Substitutions in an antibody Fv against a Proteus mirabilis fimbrial subunit

Target, the fimbrial subunit or one domain of it: MTNELRFFFGKNVGINKVDGINYTESVNYTLVCDANLKGWDLGLSIIGPKTQFDEAALQTNIPDLGIHLTQDGKPFKLNERIAISPDSPPVIQAVPVKRPGSTLPEGAFEVSATLLAEYQ

Starting Fv: VH: EVQLQQSGAELVRPGALVKLSCKASGFTFTDYKIHWVKQRPEQGLELIGWINPKRGKTIYDPKFQDKASITADTSSNTAYLQLSSLTSEDTAVYYCARKRIVDLDYWGQGTTLTVSS VL: DIKMTQSPSSMSASLGESVTITCKASRDIKNFLSWYQQKPWKSPKTLIYYAKFLADGVPSRFSGSGSGQDYSLTISSLESDDTATYYCLQSLGELWTFGSGTKLELK

Computed backbone of the complex, before any changes:
């Protein structure tokens, strides 16, 4: 099961406000599981390019700008599977982050990634 | 550091049975499926099958259903490939590889099996 | 059973050129495709996963594209170190299928 995740970063972003806290968003997603596979563990992963400065940050087209992902408050590393129960799916959050010490250009950006759920 | 260390080269006669090993280190063995891949001389890569070490589930390509048996020992973090009724068609390099998500991200160094009369 | 048709089987190219290798699946594989480089006497190495994403440490002159049944690996600005055999792998479902391989030699 795959879902496309889209993150939009508006034109009037205050570059001084990109600090890993501001612009935090919850990711809406739904797991649709086969009823005859009840009790099976699921593997959940986010597929996409990771930044070089944060393994849980999705690389945008801006080299120093990433989208940091969490699952129940813990870093959700890209391209790494976590075990979950379909009865209690994790809360996924996304927040823009920058490479430490960098200066970001202003502008609107959109980036996407794929959420993959698979039976284990 | 993630590693898959495979057993050494084997020279065996036709009709024999061989058991190849793949010892994992640097990751939680039961969290990853292990694939076995065959490569004959001058030929490409073929999937033999895989094992989920956590539950012991195995899947085989139909070509290998009666040839191969894949097992795992979670106490030693080792996957095994057993090949039976060996013929010259079984002469190949055999790899174990770890499934990441949609790809095989770490490979063992390969074990050369030669079946010779 | 998903069949993978990889072409060409071999090719020669000059340093600095751009080459493209293709894989066609017998049905829609939904971007569940990865590309591997294998040098002589070495294990395969992942280049591209999920049709288009570079694996860690892979130069950006490697790129993957395609969707559905049709996928391509492009290597731009060829270097001598690119002499290898290249394989695609479809990973939809429980049984995975490699392409037949493309042997690339630098002139």

The site combined strand residues, including D41, S45, I47, L116 and E118, with loops around G48–K50 and N79–R81. Heavy-chain side chains formed salt bridges with D41 and E118, while light-chain aromatics lay against T2, L116 and I47–P49. Binder residues are prefixed H: (heavy) or L: (light), target residues have no prefix, and numbering is sequential along each chain. All structures and binding effects here were model predictions, and experiments might show otherwise.

Trial 1. H:N52H and L:F32S were applied to the starting design, the first incumbent. H:N52 in CDR-H2 had grazed Q120, and L:F32 in CDR-L1 had packed on T2 and L116. Incorporating the pair reduced predicted affinity. The histidine packed on Q120, but the serine made no lasting contact, and the L:D56–K50 salt bridge disappeared. Losing the ring's nonpolar surface was a plausible cause, though the substitutions were not separated.

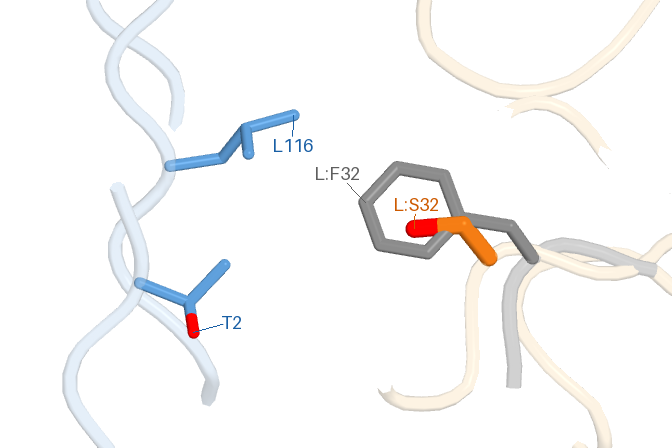
L:F32S beside T2 and L116, with the old side chain in gray, the new one in orange and target residues in blue. The close-ups each come from a single predicted structure, whose polar contacts are dashed; the text follows the consensus of the predictions, so the two can differ.

Trial 2. H:K33I replaced a CDR-H1 lysine that brushed Y119, and H:I101Q a CDR-H3 isoleucine that packed on S45, I47 and N79. Together they left predicted binding essentially unchanged. H:I33 packed on Q120. The glutamine hydrogen-bonded to S45 and E118 and lay against I47 and R81, while H:D31 lost its backbone hydrogen bond to R81. The new bonds may only have repaid the cost of burying an amide.

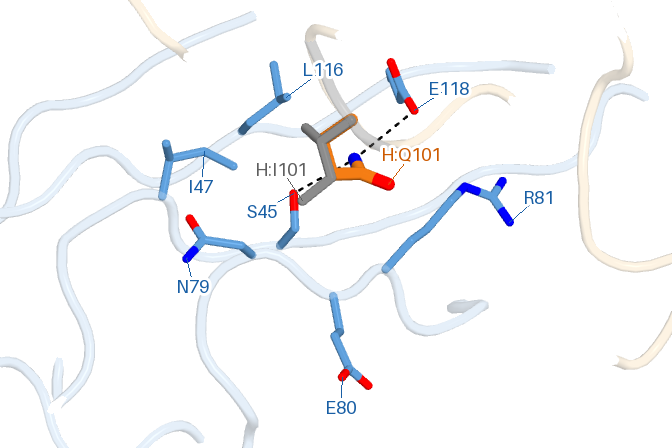
H:I101Q among S45, I47, N79, R81 and E118.

Trial 3. L:Y50F and L:D56M altered CDR-L2, where the tyrosine had packed on I47 and T114 and the aspartate had paired with K50. The variant's computed affinity seemed about the same as the incumbent's. Phenylalanine kept both packing partners, whereas methionine found none. Barring offsetting effects, neither the hydroxyl nor the salt bridge contributed much here.

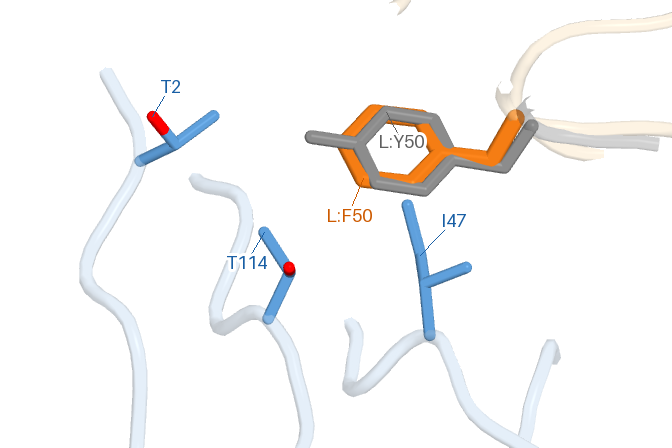
L:Y50F near T2, I47 and T114.

Trial 4. L:F32L alone replaced the ring resting on T2 and L116. In the model, it appeared to compromise binding. Leucine held no steady contact, and the H:K54–D41 and L:D56–K50 salt bridges were also lost. Hydrophobicity alone seemed insufficient, probably because the shorter side chain could not cover this patch.

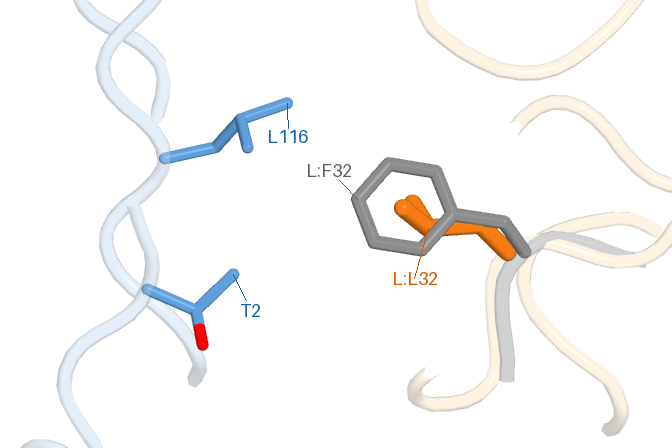
L:F32L beside T2 and L116.

Trial 5. H:I101Y and L:F32Y put tyrosines at the positions that packed on S45, I47 and N79 and on T2 and L116, respectively. Predicted binding trailed the incumbent's by a wide margin. The complex could not be placed reliably, so no new contacts could be read. Crowding at H:101 or burial of a hydroxyl at L:32 might have been responsible.

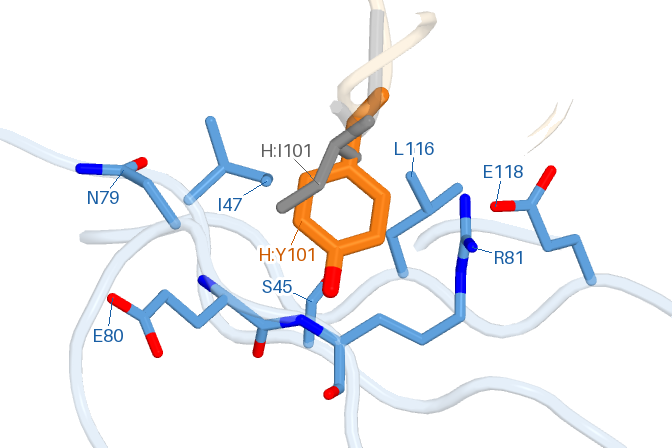
H:I101Y with S45, I47, N79 and R81.

Trial 6. L:Y49F removed the hydroxyl from a framework tyrosine that had packed on N79 and hydrogen-bonded to it and to the G48 backbone. Incorporating it boosted predicted affinity, and the variant became the incumbent. The ring stayed on N79 without either hydrogen bond, and H:R100 gained one to the N79 backbone. The hydroxyl's bonds may have been worth less than the cost of stripping away its water.

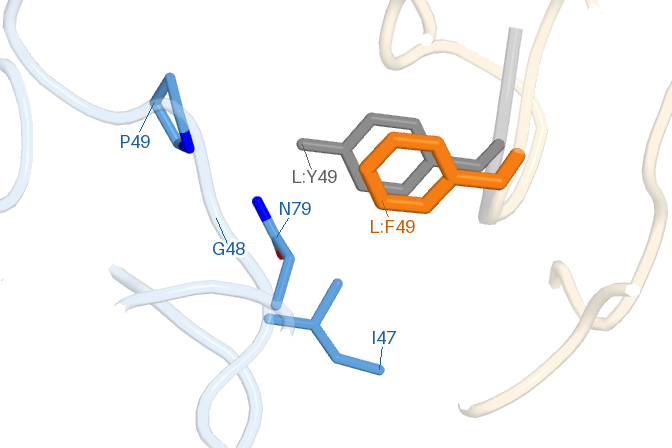
L:Y49F near I47, G48, P49 and N79.

Trial 7. H:K54R exchanged a CDR-H2 lysine that formed a salt bridge with D41. It left modelled binding much as it was, and was not kept. Arginine made the same bridge, suggesting that either cation served. Elsewhere, H:K99 came close to the like-charged R81.

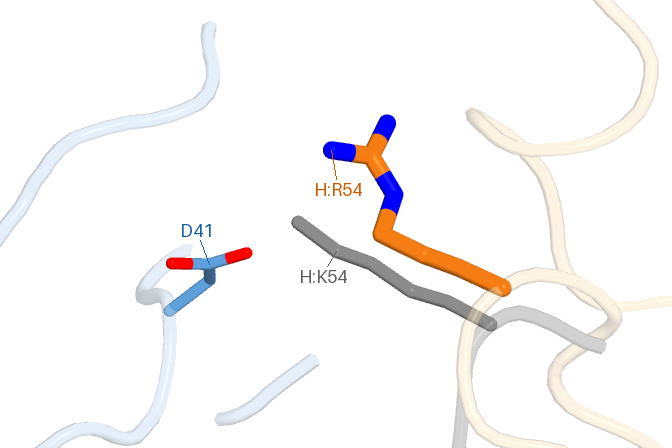
H:K54R beside D41.

Trial 8. H:K33I was combined with L:L92I. In this incumbent H:K33 packed on Q120, while L:L92 in CDR-L3 had no persistent contact. The variant's computed affinity seemed higher, and both substitutions were carried forward. H:I33 still packed on Q120, and L:I92 remained off the target. H:R55 added packing on D41 and H:I101 on R81, while the H:D31–R81 and H:R100–N79 hydrogen bonds went. Isoleucine may have preserved the packing without burying a charge, but neither substitution was tested alone.

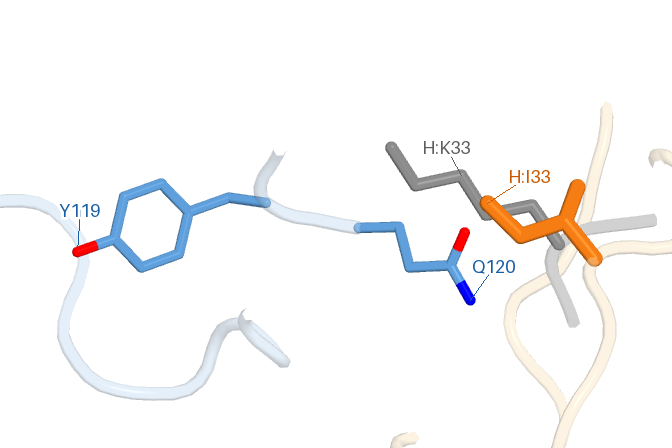
H:K33I near Y119 and Q120.

Trial 9. H:K54R was paired with H:R55A. By now H:K54 only skimmed D41, whereas H:R55 packed on it and supplied the salt bridge. In the model, the pair appeared neutral. Alanine lost contact and H:R54 took over the bridge, so D41 apparently accepted a partner from either position.

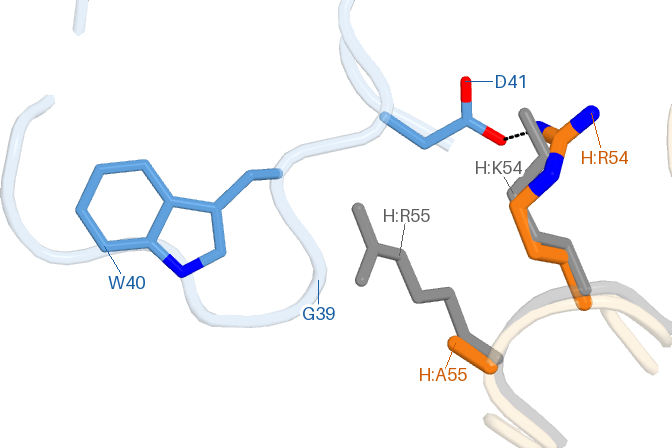
H:R55A and H:K54R near G39, W40 and D41.

Trial 10. H:K57Y replaced a CDR-H2 lysine lying on W40, and H:R100L a CDR-H3 arginine in marginal contact with N79 and R81. Predicted binding fell below the incumbent's. Both new residues kept much the same contacts, but H:R55 left D41 for W40, and H:I101 lost its packing on R81. New backbone hydrogen bonds from H:D31 to R81 and Q120 apparently did not compensate. The broken D41 salt bridge could have explained the drop.

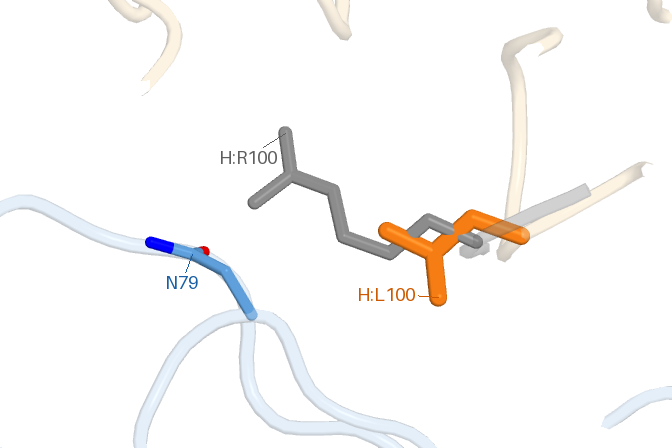
H:R100L beside N79.

Trial 11. L:F32L was applied to the updated incumbent, in which the ring still covered T2 and L116. Incorporating it again reduced predicted affinity. Leucine once more failed to hold the target. H:I101 shifted from I47 and R81 to S45 and E80, and H:R55 gained a hydrogen bond to the G39 backbone. The same result in a second background strengthened the case that the ring itself mattered.

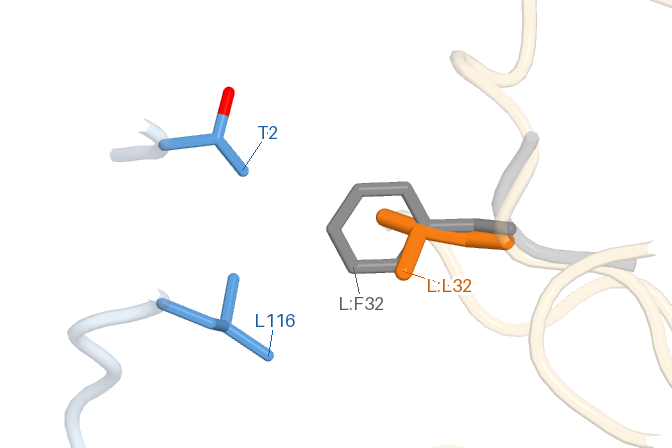
L:F32L with T2 and L116.

Trial 12. H:I101V and L:F49L shortened two side chains, the first packed on I47, N79 and R81 and the second on N79. The pair left predicted binding about unchanged. Valine kept those neighbours and added S45 and E80, leucine stayed on N79, and H:R55 gained packing on W40. Either both changes were tolerated or their effects cancelled.

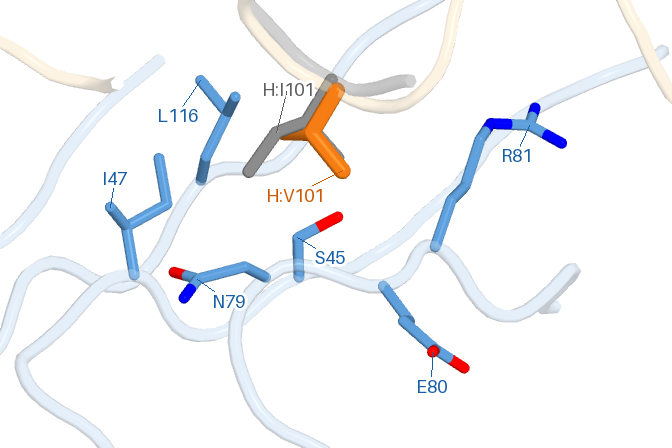
H:I101V among S45, I47, N79, E80 and R81.

Trial 13. H:I101V was combined with L:F53L. The isoleucine had packed on I47, N79 and R81, and the CDR-L2 phenylalanine on I47, G48 and P49. The variant's computed affinity seemed higher than the incumbent's, and both substitutions were kept. Valine packed on S45, I47, N79 and E80, leucine retained the ring's partners, and L:Y50 gained a hydrogen bond to T114. Smaller side chains may have let the surfaces settle together around I47, although the credit could not be divided.

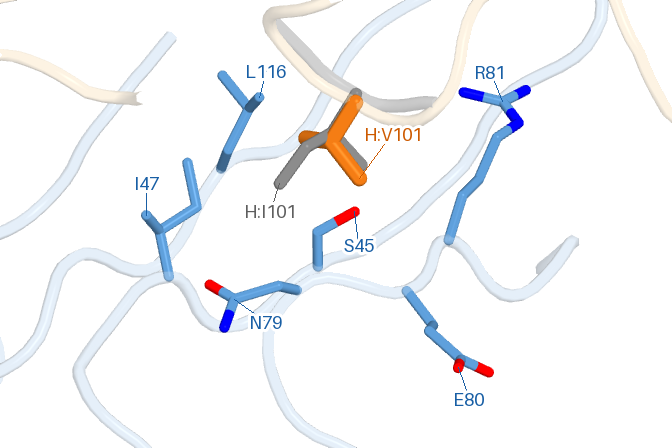
H:I101V with S45, I47, N79 and E80.

Trial 14. H:N52R and H:K99D replaced an asparagine hydrogen-bonded to D41 and the Q120 backbone, and a CDR-H3 lysine paired with E118. In the model, they appeared to compromise binding severely. The arginine bonded to the Y119 backbone and packed on Q120, the aspartate paired with R81, and H:K54 regained its bridge to D41. However, H:I33 came off Q120, H:K57 off W40 and H:V101 off N79. Reversing the charge beside E118, crowding the Q120 region, or both probably did the damage.

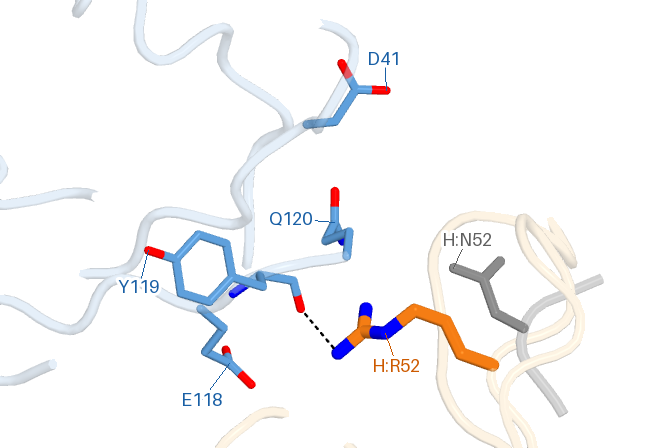
H:N52R near D41, E118, Y119 and Q120.

The best design overall came from trial 13 and carried H:K33I, H:I101V, L:Y49F, L:F53L and L:L92I. It was predicted to bind far better than the start, with a confidently modelled interface.

Final Fv: VH: EVQLQQSGAELVRPGALVKLSCKASGFTFTDYIIHWVKQRPEQGLELIGWINPKRGKTIYDPKFQDKASITADTSSNTAYLQLSSLTSEDTAVYYCARKRVVDLDYWGQGTTLTVSS VL: DIKMTQSPSSMSASLGESVTITCKASRDIKNFLSWYQQKPWKSPKTLIFYAKLLADGVPSRFSGSGSGQDYSLTISSLESDDTATYYCLQSIGELWTFGSGTKLELK

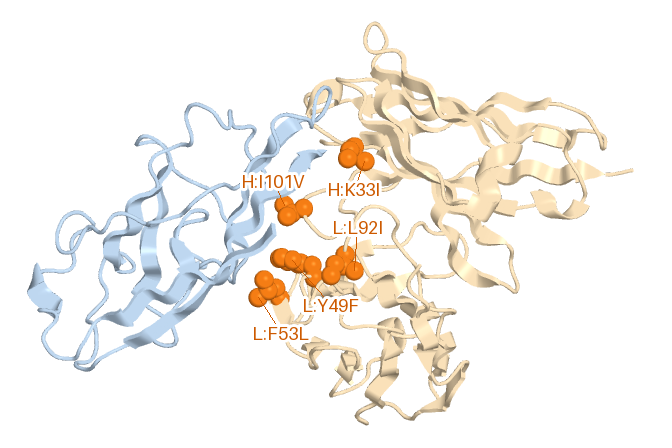
The final complex, with the target in pale blue, the binder in pale orange and side chains that differ from the start as orange spheres.

For this target, the predictions favored phenylalanine at L:32 over T2 and L116, and a hydroxyl-free ring at L:49 against N79. Around I47 they favored compact aliphatic residues at H:101 and L:53, with an aromatic at L:50. The preferred polar arrangement had a cation at H:54 or H:55 for D41, lysine at H:99 for E118 and asparagine at H:52, with H:I33 packed on Q120 and H:K57 on W40. The K50 salt bridge seemed dispensable. The clearest change to avoid was shrinking L:F32. On evidence from pairs only, the predictions also disfavored tyrosines at H:101 and L:32, H:N52R with H:K99D, and removing the positive charges at H:57 and H:100 together.